Biochemist: The target is a PemK family protein from Cyanophyceae: MKLKKGNIVLAEFPFTDLSQKKLRPALVLWASSTIDEITICFISSQNVTSLSLDEFALNASDPEFYSTGLRVSSKVRVTRIVTLEQRLIVRRLGELGNF

The starting nanobody is: EVQLVESGGGVVQPGGSLRLSCVASRITSGLIFMAWYRQTPGNQRDWLATIIGGFRPQYADSVKGRFTVSRDNAKNTVYLQMNSLRPEDTALYYCRDVLRNYWGQGTLVTVSS

The predicted pose of the binder on its target:
């Protein structure tokens, strides 16, 4: 699976209780072509009507929402950035920027 | 290296209009996630408007109905159309590439009678 900026993915949460695996939607900021690394920021479906300064809504009512692969209105938390091994990306859900 | 350059600021009377431009250089992947902010002296930057992919633009309540953000990917440019300008709209206006957290240097808008 080749990933690029603007893709929306499911990623394994690196700080989750080791007894359970938790998957979180995330926005791809950058994917390395030479090493097995990907930089993402997390997407949340909680408190989507109450945005903090660096949170941005992805509303299900928008015509372009279907291209994201998200199921419900969500927010992008651009300050929650992590770099992971690409193997922790379980699935590509969709993308932003479908023009 | 991404470089953002705002332009279109100036002096305008109350009730007037201005269109700001934000031109991005050296971007090959398009302007996916862009936002406009403004700042008055002694205050933090205030968010005004956001454009994300093909989503409908989002606006702060203070500018909703008066400001319109748009994008021209062929020109690597984001616009802020400002109508019905008021003295409280006087500020330094910035565009931001949100995914890269990169800011332009700003363009000054002065609304005075």
């Amino acid at each position: 699976m080749k990933l690029k900026k603007g893709n929306i993915v499911l990623a394994e949460f690196p700080f989750t209780d080791l007894s359970q695996k938790k998957l979180r939607p995330a926005l791809v900021l950058w994917a390395s072509s030479t090493i097995d690394e990907i930089t993402i920021c997390f997407i949340s479906s909680q408190n989507v009507t109450s945005l903090s300064l660096d949170e941005f809504a992805l509303n299900a009512s928008d015509p372009e929402f279907y291209s994201t692969g998200l199921r419900v209105s969500s927010k992008v938390r651009v300050t929650r950035i992590v770099t992971l091994e690409q193997r922790l990306i379980v699935r590509r859900l969709g993308e932003l920027g479908n023009f | 290296e991404v470089q953002l350059v705002e332009s279109g600021g100036g002096v305008v009377q109350p009730g007037g209009s201005l269109r700001l431009s934000c031109v991005a250089s050296r971007i090959t992947s398009g302007l996916i996630f862009m936002a406009w902010y403004r700042q008055t002296p002694g205050n933090q930057r205030d968010w005004l408007a956001t454009i994300i992919g093909g989503f409908r633009p989002q606006y702060a309540d203070s500018v909703k109905g008066r400001f319109t953000v748009s994008r021209d990917n062929a020109k690597n440019t984001v616009y802020l159309q400002m109508n019905s300008l008021r003295p409280e709209d006087t500020a330094l206006y910035y565009c931001r590439d949100v995914l890269r957290n990169y800011w332009g240097q700003g363009t000054l808008v002065t609304v005075s009678s």

Structural biologist: All structures and outcomes here are computed predictions, untested by experiment.

Biochemist: What does G54R/V98A do to the nanobody?

Structural biologist: Gly54 in CDR2 grazes target Glu64 and Phe99, while Val98 in CDR3 rests on target Phe56 and Val78. The variant ranks worse. It has no reliable placement, and neither mutation can be singled out.

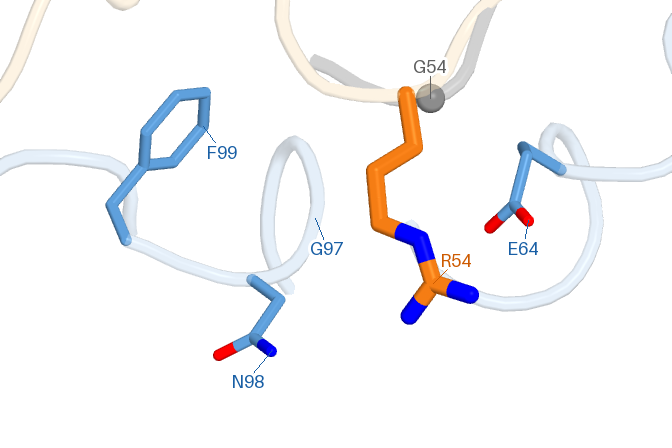
G54R near target Glu64 and Phe99, with the old side chain gray, the new orange and target residues blue. Throughout, dashed lines are the polar contacts of just the one model drawn; the discussion ignores those that don't recur across predictions.

Biochemist: And G54V alone?

Structural biologist: Replacing that same glycine is computed to be unfavorable. The binding mode is again uncertain; perhaps the loop needs glycine's flexibility.

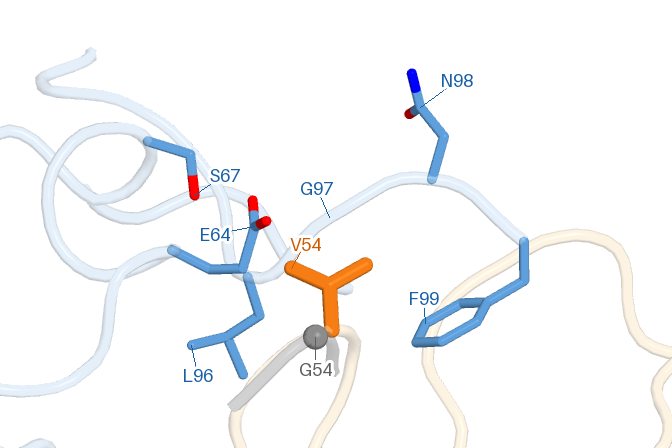
G54V near target Glu64, Ser67 and Phe99.

Biochemist: What about G53L next door?

Structural biologist: Gly53 lightly brushes target Gly97 and Phe99. Leucine is predicted to destabilize the complex. No convincing arrangement emerges, possibly for lack of room.

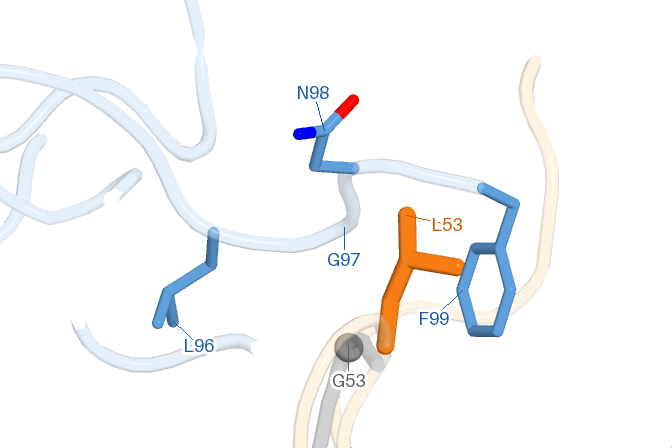
G53L overlaid on the baseline pose, near target Gly97 and Phe99.

Biochemist: And G53R?

Structural biologist: Arginine at that spot also ranks worse, with uncertain docking. Since greasy and charged replacements both suffer, size or backbone geometry probably matters.

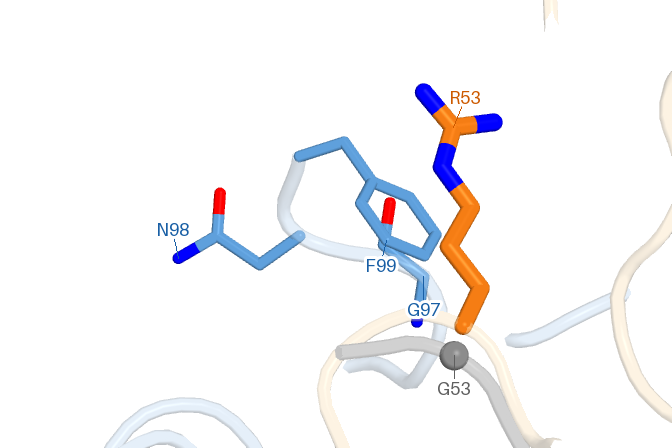
G53R overlaid on the baseline pose, near target Gly97, Asn98 and Phe99.

Biochemist: How does S29D/T50Y/G53Y/R96A fare?

Structural biologist: Besides Gly53, this changes Ser29, which skims target Lys5; Thr50, against target Phe56; and Arg96, salt-bridged to target Asp54. The set is computed to be unfavorable. Without a dependable structure, crowding and the lost charge pair are only possible causes.

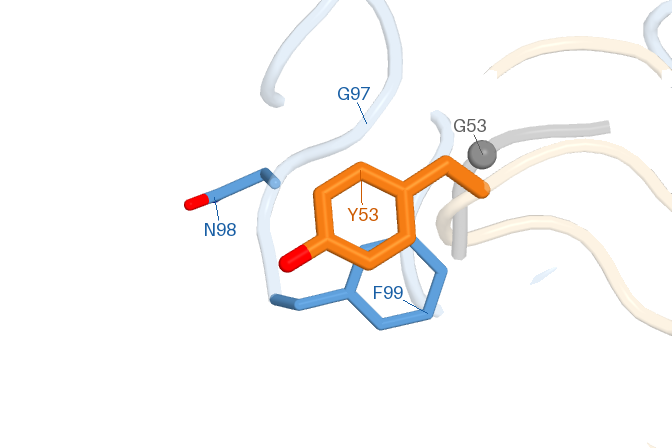
G53Y overlaid on the baseline pose, near target Gly97 and Phe99.

Biochemist: What about F33R/R56G?

Structural biologist: Phe33 in CDR1 lies against target Phe56, Val76 and Val78. Arg56 in CDR2 holds target Asp62 by a salt bridge and a backbone hydrogen bond. The pair ranks worse and cannot be placed confidently. Putting charge on a hydrophobic patch could hurt, as could removing the bridge.

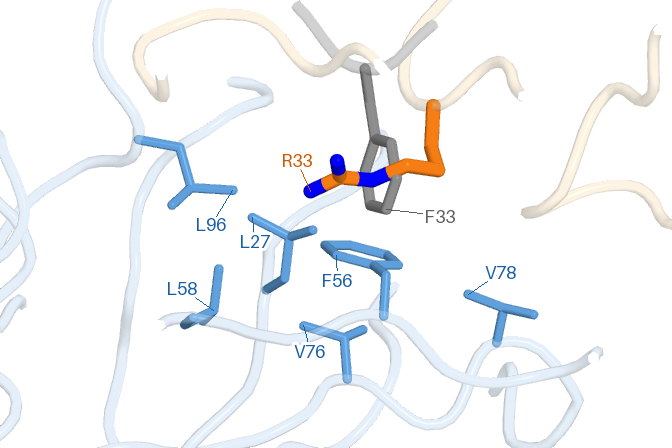
F33R near target Phe56, Val76 and Val78.

Biochemist: And T50K/R56Y?

Structural biologist: In CDR2, Thr50 touches target Phe56 and Arg56 pairs with target Asp62. This variant is predicted to stabilize the complex and becomes the baseline. The binder shifts. Lys50 still meets target Phe56 and hydrogen-bonds to the target backbone at Ser52 and Glu55, while Tyr56 leans on target Leu58, Asp62 and Leu96. Lysine's reach or tyrosine's broad ring could account for the gain.

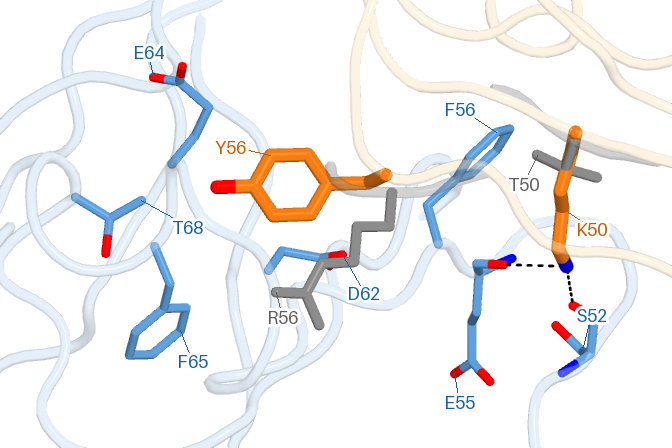
R56Y and T50K near target Ser52, Glu55, Phe56 and Asp62, with the old binder overlaid on the new pose.

Biochemist: What happens with F33V/Y56R/V98L/R100S?

Structural biologist: Phe33 now covers target Leu27, Leu29, Phe56, Val76 and Val78, and Tyr56 sits as just described. Val98 meets target Asp54 and Phe56; Arg100 has no consistent partner. The variant ranks far better and is the new baseline.

The binder moves again. Restored Arg56 regains both bonds to target Asp62, touches target Pro63 and hydrogen-bonds to the target backbone at Ser61. Val33 and Leu98 both contact target Phe56, Ser100 remains unengaged, and binder Leu31 and Met34 reach target Phe99. Shrinking one hydrophobic side chain while enlarging another may improve the fit, but no mutation earns the credit alone.

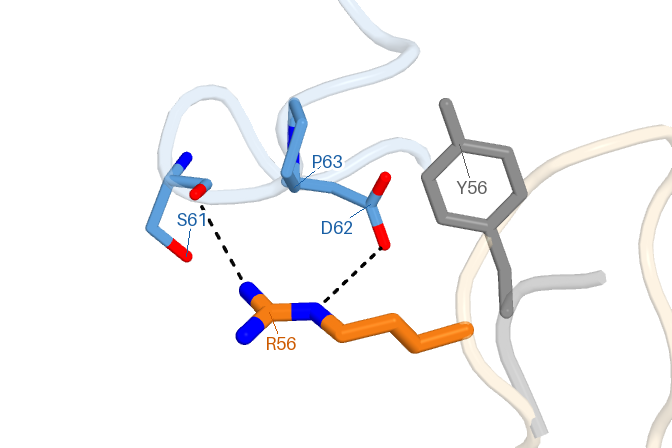
Y56R near target Ser61, Asp62 and Pro63, with the old binder overlaid on the new pose.

Biochemist: How about S29P/I32L/K50R/F55M?

Structural biologist: Ser29 skims target Lys5, Ile32 meets target Lys5 and Leu96, and Lys50 engages target Glu55 and Phe56. Phe55 nestles among target Leu58, Asp62, Glu64, Phe65, Thr68 and Leu96. The combination is computed to be unfavorable. Arg50 keeps lysine's contacts, but Pro29 has no steady partner, Leu32 only grazes target Phe99, and Met55 misses target Thr68 and Leu96. Thinner packing is a likely cause.

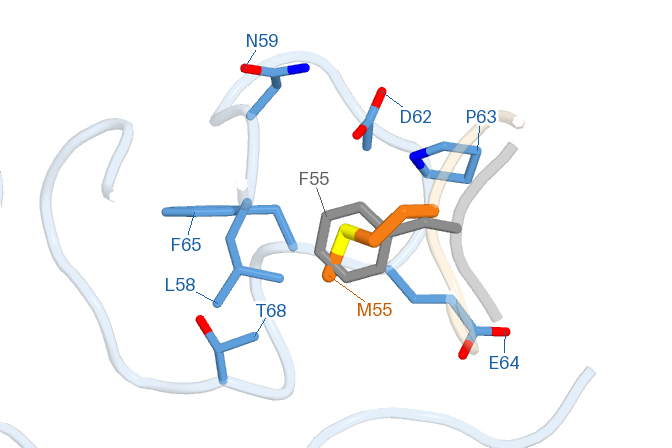
F55M near target Leu58, Phe65 and Thr68.

Biochemist: And F55V/R56I/L98W/L99I?

Structural biologist: Phe55 occupies that same patch, Arg56 bridges to target Asp62, and Leu98 touches target Phe56. Leu99 spans target Lys5, Leu27, Leu29 and Phe56. These mutations are predicted to destabilize the complex greatly. In a shifted pose, Trp98 spreads across more of the target, but Val55 reaches only target Pro63 and Glu64, Ile56 cannot form the bridge, and Ile99 retains just target Leu29. The shorter, branched side chains seem to lose more than tryptophan adds.

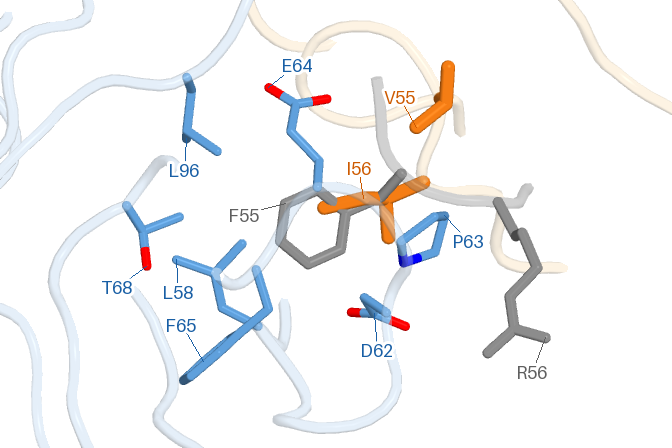
F55V and R56I near target Asp62, Pro63, Glu64 and Phe65.

Biochemist: What does I51F do?

Structural biologist: Ile51 in CDR2 rests against target Phe99. Phenylalanine ranks worse. Its ring only brushes target Phe56 and Phe99, and despite gains elsewhere, binder Leu31, Ile32 and Met34 lose contacts with target Phe99 or Leu96. The bulk probably disturbs neighboring packing.

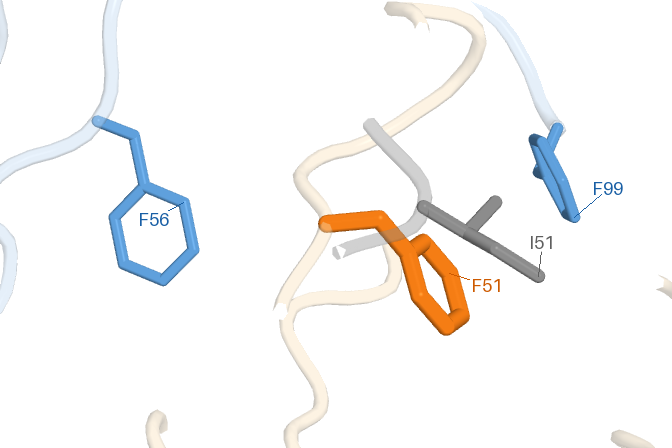
I51F near target Phe56 and Phe99.

Biochemist: And K50R by itself?

Structural biologist: Lys50 lies on target Phe56 and hydrogen-bonds to the target backbone at Glu55. Arginine is computed to be favorable and joins the baseline. It keeps the packing without that hydrogen bond, while Ile52 gains target Leu96 and Leu98 gains target Val78. The benefit may therefore be indirect. It also suggests that the other mutations caused the setback in S29P/I32L/K50R/F55M.

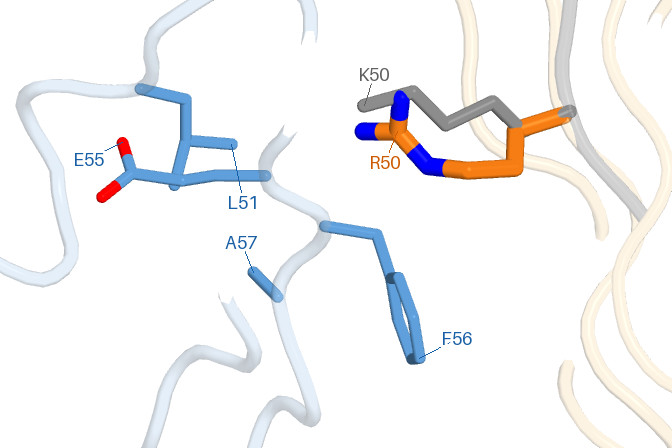
K50R near target Glu55 and Phe56.

Biochemist: What about G54F/R96L/L98G/L99A?

Structural biologist: Gly54 skims target Asp62 and Glu64. Arg96 bonds to target Asp54 and the target backbone at Leu53, and the two leucines cover target Lys5, Leu27, Leu29, Phe56 and Val78. This ranks far worse, with no trustworthy placement. Stripping CDR3 of its charge pair and hydrophobic bulk plausibly compounds the loss of glycine.

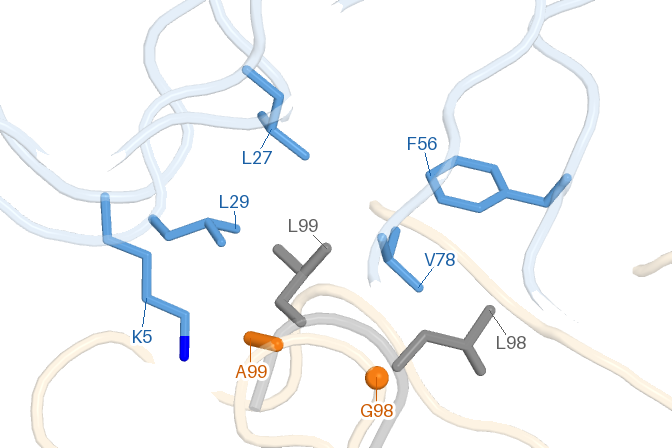
L99A and L98G near target Leu27, Leu29, Phe56 and Val78.

Biochemist: And G53S/R96V/L98T/L99D?

Structural biologist: The same CDR3 residues change, along with Gly53 beside target Gly97 and Phe99. The result is computed to be strongly unfavorable. The docking is unresolved, but aspartate would probably be costly to bury against the target's leucines.

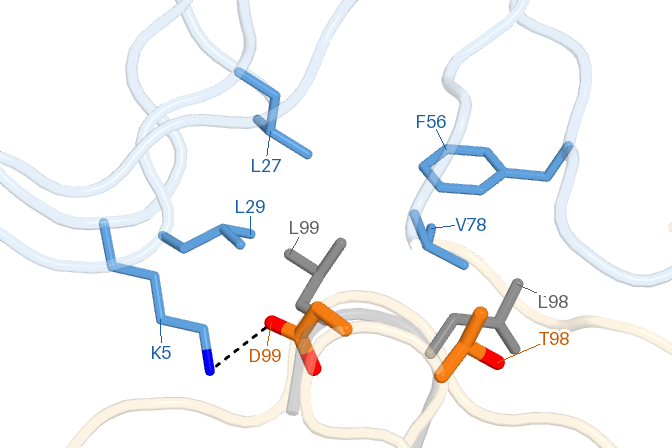
L99D and L98T near target Lys5, Leu27, Leu29 and Phe56.

Biochemist: How does G53S/R56S compare?

Structural biologist: Gly53 has those light contacts, and Arg56 engages target Ser61, Asp62 and Pro63. The pair is predicted to destabilize the complex. Ser53 fits against target Gly97 and Phe99, while Ser56 hydrogen-bonds to target Asp62. Losing the salt bridge and arginine's reach may explain it, though Ser53 could contribute.

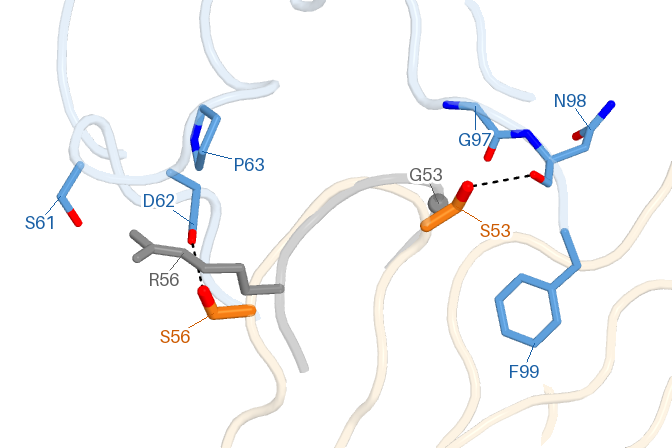
R56S and G53S near target Asp62, Gly97 and Phe99.

Biochemist: What about L31F/I32H/Q58L/N101H?

Structural biologist: Leu31 grazes target Asn98 and Phe99, and Ile32 sits against target Lys5, Leu96 and Gly97. Gln58 hydrogen-bonds to the target backbone at Ala57; Asn101 brushes target Thr79. The variant ranks far worse. Phe31 picks up target Leu96 and Gly97, and His101 target Val78, Thr79 and Ile81. However, His32 only skims target Lys5 and Leu58 loses the hydrogen bond, losses that apparently outweigh the additions.

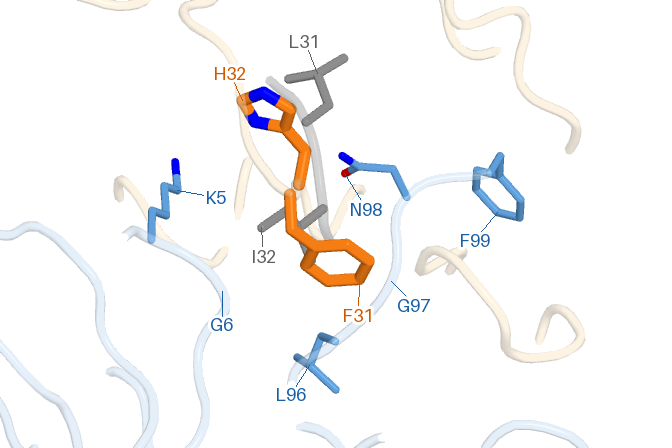
I32H and L31F near target Lys5, Leu96 and Gly97.

Biochemist: And L31P/L98I?

Structural biologist: Leu31 lies loosely by target Asn98 and Phe99, and Leu98 contacts target Phe56 and Val78. The pair is computed to be unfavorable. Ile98 keeps both partners. Pro31 engages target Lys5, Gly6 and Leu96, but binder Gly30 loses its hydrogen bond to that lysine, and Ile32 loses target Lys5 and Leu96. Proline may reshape CDR1 at its neighbors' expense, though its effect is not isolated.

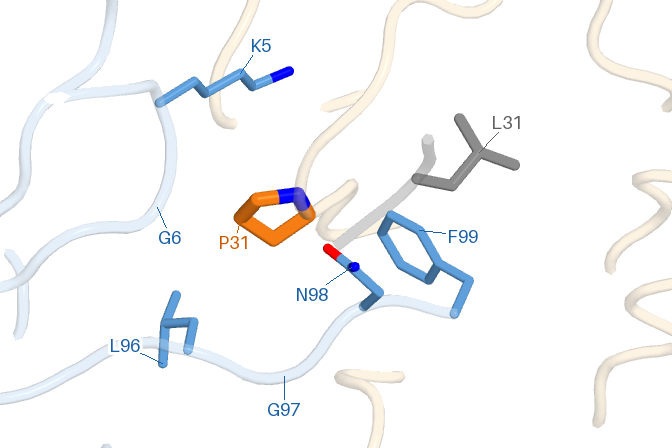
L31P near target Lys5, Gly6 and Leu96, with the old binder overlaid on the new pose.

Biochemist: Which design is best overall?

Structural biologist: The baseline carrying F33V/T50R/V98L/R100S ranks far better than the start and has a confidently predicted interface: EVQLVESGGGVVQPGGSLRLSCVASRITSGLIVMAWYRQTPGNQRDWLARIIGGFRPQYADSVKGRFTVSRDNAKNTVYLQMNSLRPEDTALYYCRDLLSNYWGQGTLVTVSS

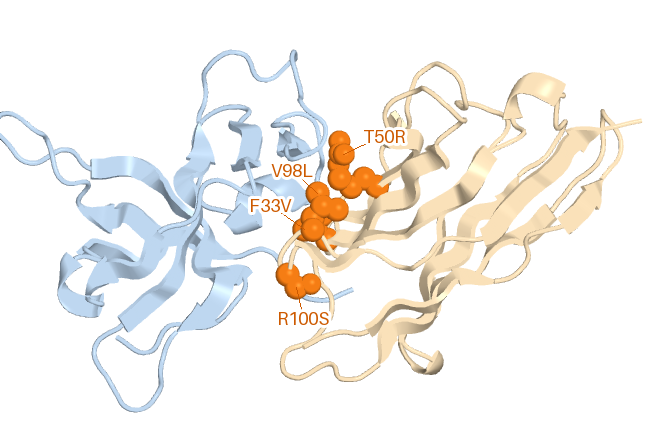
The final complex, with the target pale blue, the binder pale orange and side chains that differ from the start as orange spheres.

Biochemist: So what does this target want from a binder?

Structural biologist: The predictions favor moderately sized hydrophobic side chains around target Phe56, supplied by binder Val33, Ile52, Leu98 and Leu99, with the long Arg50 alongside. They also favor aromatic Phe55 against target Leu58 and Phe65, Ile32 against target Lys5 and Leu96, and Ile51 against target Phe99. The preferred polar anchors are binder Arg56 and Arg96, paired with target Asp62 and Asp54 respectively, and Gln58, bonded to the target backbone.

They argue against replacing binder Gly53 or Gly54 with anything bulky, putting a ring at position 51, or making the CDR3 leucines tiny or polar. Extra contacts alone do not ensure a better prediction, especially when these anchors are lost in exchange.